The target is RelE, the toxin of a bacterial toxin–antitoxin addiction module. The site spans its N-terminal strand and neighbouring helices, where hydrophobic side chains lie among positively charged ones, and the binder is a nanobody. All structures and effects on binding described here are computed, not measured.

Target sequence: MYQIFRTTSFKKDYKKLSQKNKNILKELIIKLANNETLEEKYKDHKLIGDYLGCRECHVKPDLLLIYRIDNQVLELALVRIGNHSDLF

Starting nanobody, the first running best: DVQLVESGGGLVQPGGSLRLSCAASGRTFIGAEMGWFRQAPGKEREFIGAINWNTGSTYYALSEKGRFTISRDNSKNTLYLQMNSLRPEDTAVYYCAAAIVGFQDESDVDYWGQGTLVTVSS

Modelled complex:
């Protein structure tokens, strides 16, 4: 089980989301915090470059979660949430 | 799913102290933040304060004057509210709350407790 940490950037990103998108994201966050295997539709993968050490998954086709897992301290860090153009 | 159960409410004299507990059960994950709200008779529910579950860092509503302290025990999945120097205006139903991603307002609360009544009276 992972404890949630939120970056300052994530807090700002999250505030902009519609309630519908917040609800969809929360379902995914619960799965990640419980270390559940994600379904293929989430297209979960590692990132490189500016987000080295992070992963990305598709909350929905146009809504991306950037996150990091630290297994030494059992932390799920929520780094960013938004569409591709806003995050890259 | 997650259930929140408050306890420790009751009748207390002005100037007294009371410690509320909120036990979280169901899933082991409870969220990024937990916190306390209260609702006095005829008033809107108001935020008291919250704790980051991972770090233990707390913050309080601007109106709070330092009489209340929030803490937690991760091993018991329990949130606490220590209330000191209680006054009749503290009479309210006190609610435990949890937010998967954290609070910015009541609309971000994902789980509510049933509430526990605190009455401050002679």
């Amino acid at each position: 089980m992972y404890q949630i940490f939120r970056t300052t950037s994530f807090k700002k990103d999250y505030k902009k989301l519609s309630q519908k998108n917040k609800n969809i994201l929360k379902e995914l966050i619960i799965k990640l915090a419980n270390n559940e295997t994600l379904e293929e539709k989430y297209k979960d993968h590692k990132l490189i470059g500016d987000y080295l050490g992070c992963r990305e998954c598709h909350v929905k086709p146009d809504l991306l979660l950037i996150y990091r897992i630290d297994n030494q301290v059992l932390e799920l860090a929520l780094v960013r949430i938004g569409n591709h153009s806003d995050l890259f | 799913d997650v259930q929140l159960v408050e306890s420790g409410g009751g009748l207390v004299q002005p100037g007294g102290s009371l410690r509320l507990s909120c036990a979280a059960s169901g899933r082991t994950f409870i969220g990024a933040e937990m916190g306390w709200f209260r609702q006095a008779p005829g008033k809107e529910r108001e935020f008291i304060g919250a704790i980051n579950w991972n770090t233990g860092s707390t913050y309080y509503a601007l109106s709070e004057k330092g009489r209340f302290t929030i803490s937690r025990d991760n091993s018991k999945n329990t949130l606490y509210l220590q209330m000191n120097s209680l006054r009749p205006e503290d009479t309210a139903v006190y609610y435990c709350a949890a937010a998967i991603v954290g609070f910015q307002d009541e609309s971000d609360v994902d789980y509510w407790g049933q509430g526990t009544l605190v009455t401050v009276s002679s």

Q: How does F29L+A32L+W53K+S107Y fare?

A: It underperforms the starting design in silico. Originally, F29 and A32 in the binder's CDR1 loop rest against target I4, with F29 also reaching target A33, while W53 and S107 only graze RelE. The variant cannot be placed reliably, so its contacts are unknown.

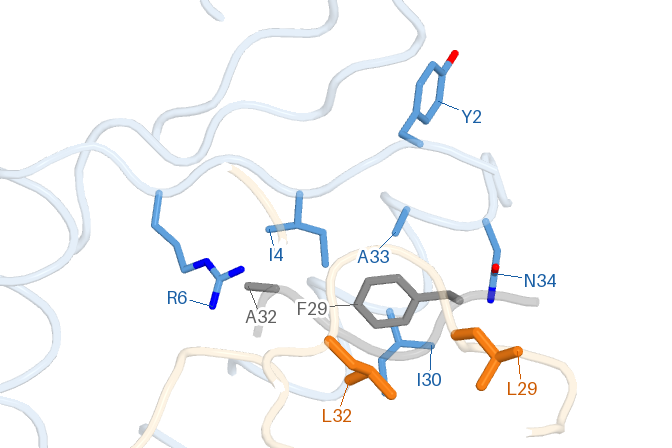
F29L+A32L near target I4 and A33, with old side chains gray, new ones orange and target residues blue. The close-ups each come from a single predicted structure, whose polar contacts are dashed; some don't hold up in repeat predictions, and the text doesn't count them.

Q: What about R27G+F29V+N54Q+I100L?

A: This set is predicted to diminish binding. It shrinks F29, lengthens the CDR2 residue that hydrogen-bonds to target E75, and reshapes I100, which sits in CDR3 against target I29 and I30. No dependable pose emerges to show which matters.

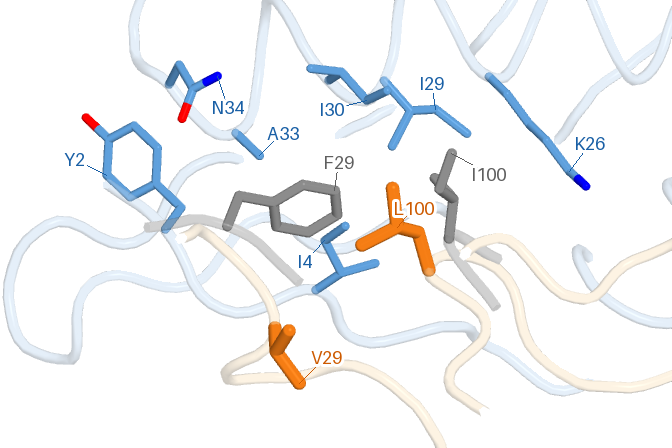
I100L+F29V beside target I4, I29, I30 and A33.

Q: What comes of R27Y+F29D+I100L+G102E?

A: The variant underperforms in silico, and its placement is uncertain. Putting charged aspartate where F29 met hydrophobic target I4 and A33 could be costly, but the other substitutions may contribute.

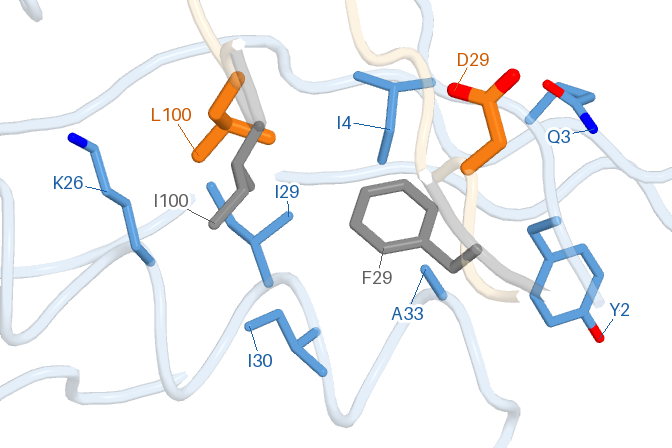
I100L+F29D overlaid on the earlier design's pose, near target I4, I29 and I30.

Q: How does G102P+D110I compare?

A: It is predicted to diminish binding sharply. In CDR3, isoleucine cannot keep D110's salt bridge to target K26, and proline restricts a backbone that glycine left flexible. Without a trustworthy pose, both explanations are tentative.

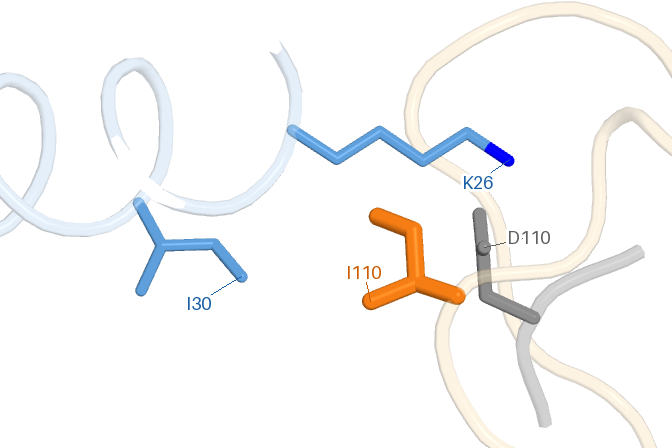
D110I beside target K26 and I30.

Q: And F29L+V101K?

A: In silico, it underperforms by a wide margin. The binder's V101 nestles against target F10 and Y14 while its backbone hydrogen-bonds to target R6. Lysine probably suits this greasy, positively bordered patch poorly, though the variant has no reliable pose.

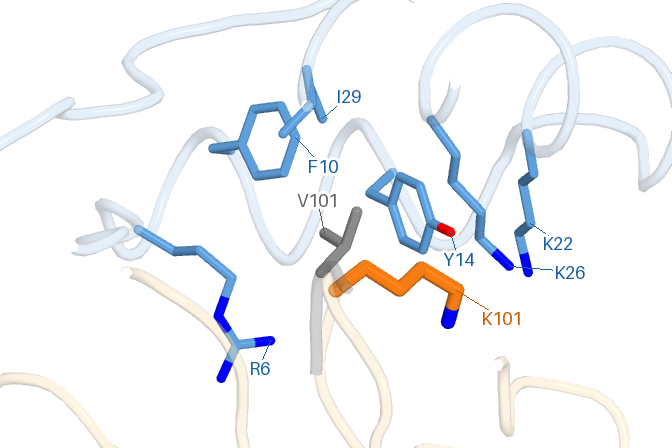
V101K overlaid on the earlier design's pose, near target R6, F10 and Y14.

Q: What does F29T+G102Y+S107L+D110I do?

A: It is predicted to diminish binding greatly. The binder again gives up the ring at 29 and the acid facing target K26, but the modelled complex is too uncertain to assign a cause.

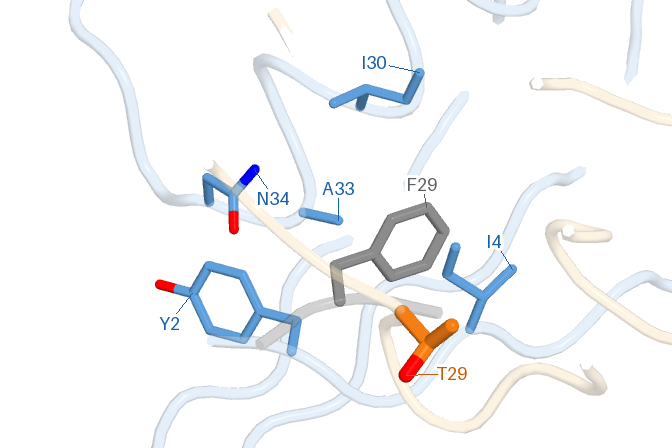
F29T near target I4 and A33.

Q: Where does T28V+A32M+E33Q+V101W land?

A: It underperforms in silico, with no settled pose. E33Q removes a charge that paired with target R6, and tryptophan may be too bulky for valine's place against target F10 and Y14.

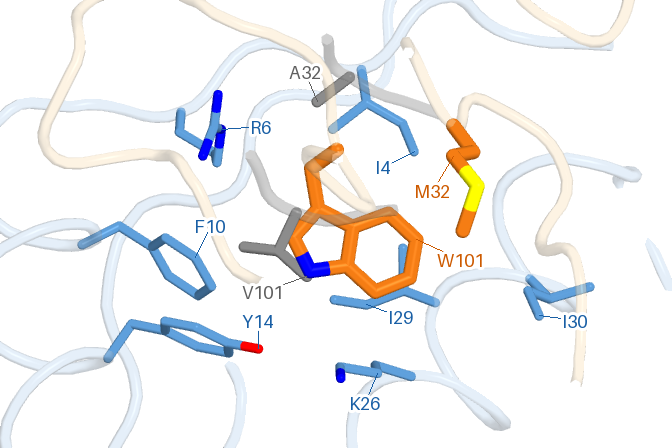
V101W+A32M among target I4, R6, F10 and Y14.

Q: What about F29Y+N52D+T55D+V101L?

A: This variant is predicted to boost binding greatly and becomes the running best. L101 keeps the backbone bond to target R6 and now lies against target Y14, L25, K26 and I29. In CDR2, D52 forms a salt bridge to R6 where asparagine had no lasting contact, while position 55 still has no steady partner.

In CDR1, Y29 merely brushes target Q3 and A32 leaves target I4, but binder I30 picks up target M1, Y2 and Q3. Fuller hydrophobic packing and the new charge pair are plausible causes, though neither is tested alone.

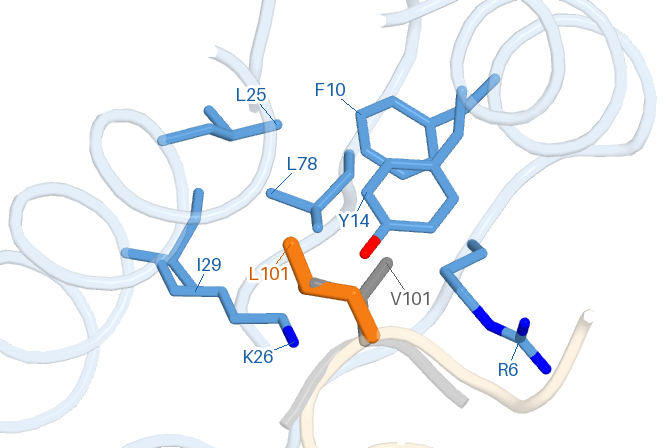
V101L among target Y14, L25, K26 and I29.

Q: How does R27M+A32D+Q104E+S107T fare on this background?

A: It heavily underperforms the running best in silico. D32 and E104 gain salt bridges to target R6 and K15, respectively. However, M27 loses touch with target M1, T107 drops serine's hydrogen bonds to target Q19, and binder I30 loses its backbone pairing with target I4. These losses may outweigh the added charge pairs.

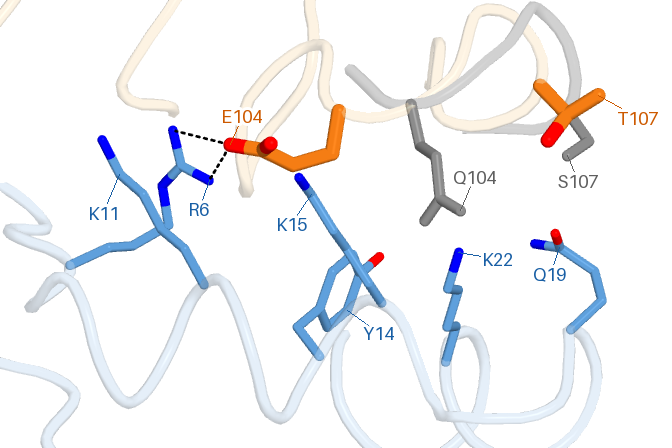
Q104E+S107T near target K15, Q19 and K22.

Q: What happens with I30Q+G31F+L101M+G102Q?

A: The combination is predicted to diminish binding substantially. M101 packs widely, reaching target I4 and L78, and Q102 adds hydrogen bonds to target R6 and K11. Yet binder positions 30 and 31 surrender their backbone bonds to the target's first strand, and S107 loses its backbone bond to target Q19, which may cost more.

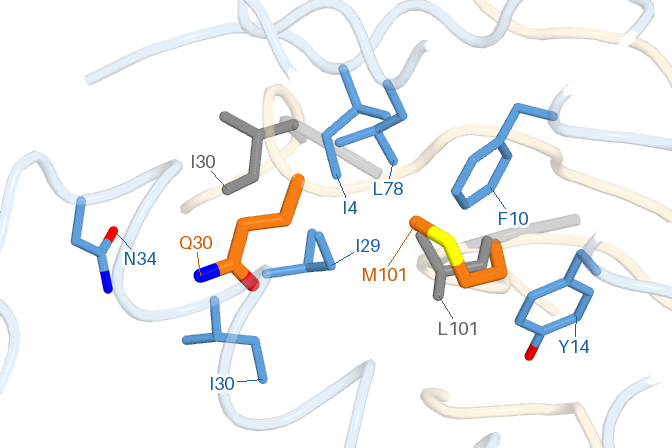
L101M+I30Q with target I4, F10, Y14 and L78.

Q: And G31I+A32T?

A: It outperforms the running best in silico and takes its place. T32 keeps alanine's packing against target R6, adds a hydrogen bond to it and touches target I4, a fitting job for a side chain with both hydroxyl and methyl groups. Binder I30 and I31 lose their backbone bonds to target Q3, while Y29 gains target M1, A33 and N34. Either substitution could drive this rearrangement.

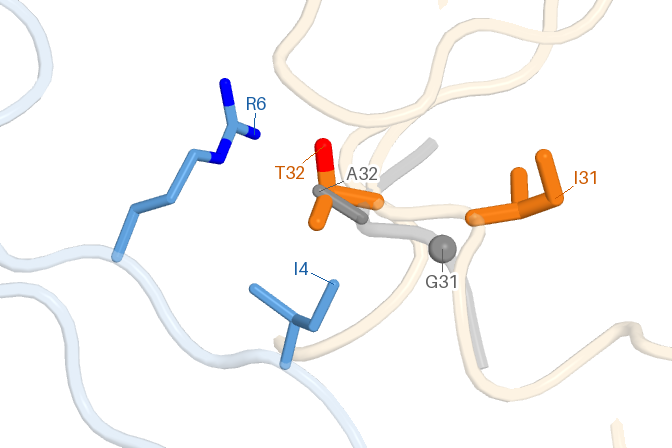
A32T+G31I beside target I4 and R6.

Q: What does D52G+G102E do?

A: It is predicted to diminish binding steeply. Glycine erases D52's salt bridges to target R6 and K11. E102 makes its own bridge to R6, but T32 loses its hydrogen bond there and L101 slips from target K26 and I29. Where the acid sits seems to matter.

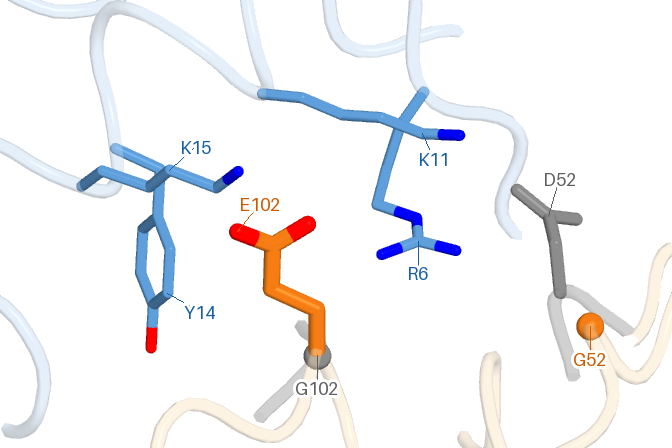
G102E+D52G near target R6, K11, Y14 and K15.

Q: How does Y29L+I30Y+Q104Y+D108N compare?

A: This one underperforms in silico. Y30 takes over Y29's hydrogen bond to target N34, and L29 still touches target M1. The cost may lie in CDR3, where Y104 loses glutamine's contact with target K15 and neutral N108 cannot keep the salt bridge to target K22.

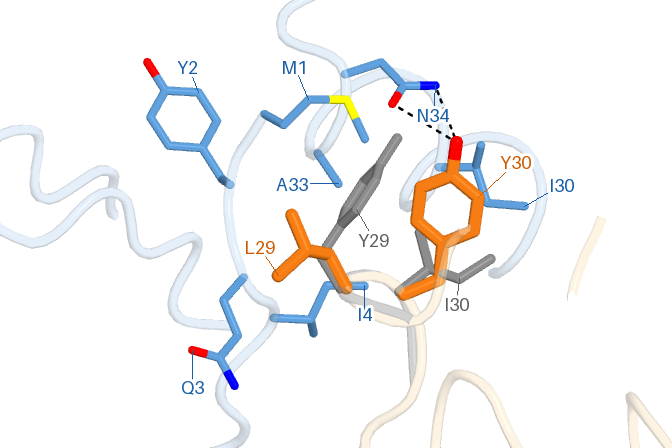
Y29L+I30Y near target M1, Q3, I30 and N34.

Q: What comes of G102I+S107E+D108F+D110L?

A: These substitutions are predicted to diminish binding severely. Hydrophobic residues replace the acids paired with target K22 and K26. That is a likely penalty, although no credible pose is available to check it.

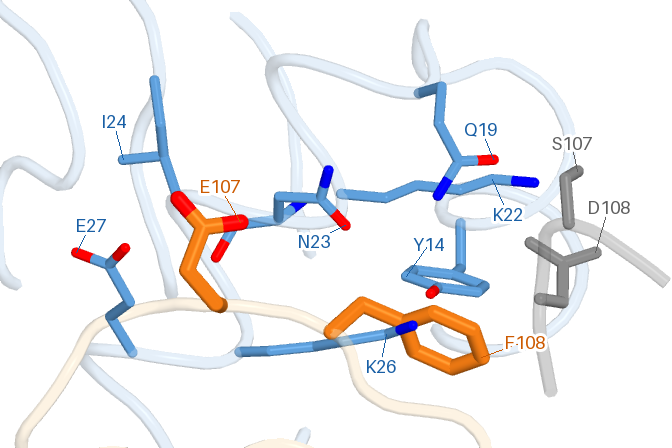
D108F+S107E overlaid on the earlier design's pose, near target Q19, K22 and K26.

Q: What about L101F+D110E?

A: It underperforms markedly in silico. F101 retains leucine's partners and adds target L78, while E110 keeps the salt bridge to target K26 but stops packing against it. S107 also loses its backbone bond to target Q19. These modest shifts do not readily explain so large a drop.

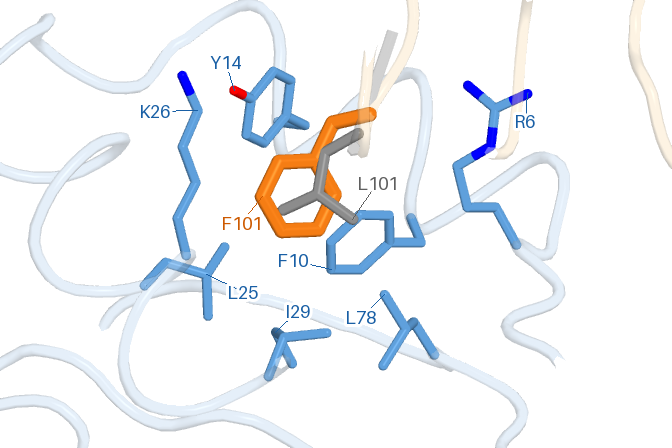
L101F among target F10, Y14, L25, I29 and L78.

Q: Where does Y29N+E33H+L101V+Q104V land?

A: It underperforms the running best by far in silico. V101 packs only against target Y14, H33 trades a salt bridge with target R6 for a hydrogen bond, and T32 lets go of R6. N29 shifts to target Y2, and V104 leaves target K15. Several anchors appear to loosen together.

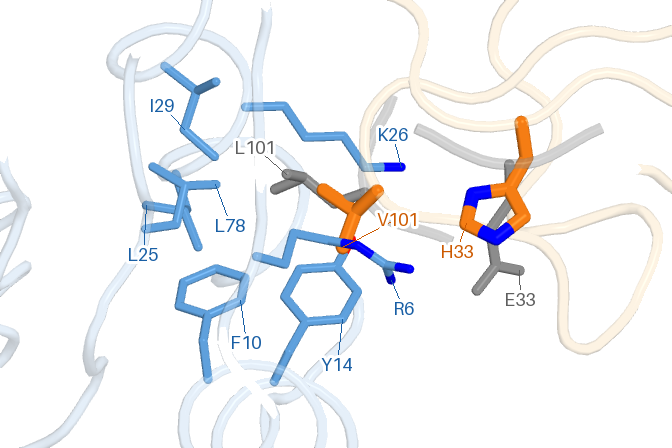
L101V+E33H near target R6, F10, Y14 and I29.

The best design overall carries F29Y+G31I+A32T+N52D+T55D+V101L. It far outperforms the starting nanobody in silico, and its interface is modelled with confidence.

Final sequence: DVQLVESGGGLVQPGGSLRLSCAASGRTYIITEMGWFRQAPGKEREFIGAIDWNDGSTYYALSEKGRFTISRDNSKNTLYLQMNSLRPEDTAVYYCAAAILGFQDESDVDYWGQGTLVTVSS

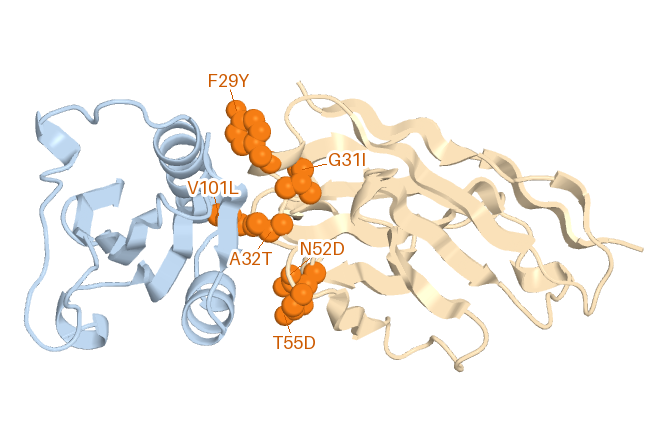
The whole final complex, with the target pale blue, the binder pale orange and side chains that differ from the start as orange spheres.

So what does RelE want from a binder? The predictions favor a medium-sized hydrophobic side chain, leucine, at binder position 101, set against target F10, Y14, L25 and I29, with I100 alongside on target K26 and I30. Around this core they favor well-placed acids: E33 and D52 for target R6, D108 for target K22 and D110 for target K26. Along the target's first strand, the preferred design has aromatic Y29, small polar T32 and hydrogen-bonding N54, while polar Q104 and S107 meet target K15 and Q19.

The predictions argue against removing those acids, putting a charge or a large ring at 101, or replacing the binder's G102. Because every variant combines substitutions, each of these preferences is an inference. Extra contacts alone are a poor guide, since variants that add salt bridges or packing can still underperform in silico when existing hydrogen bonds disappear.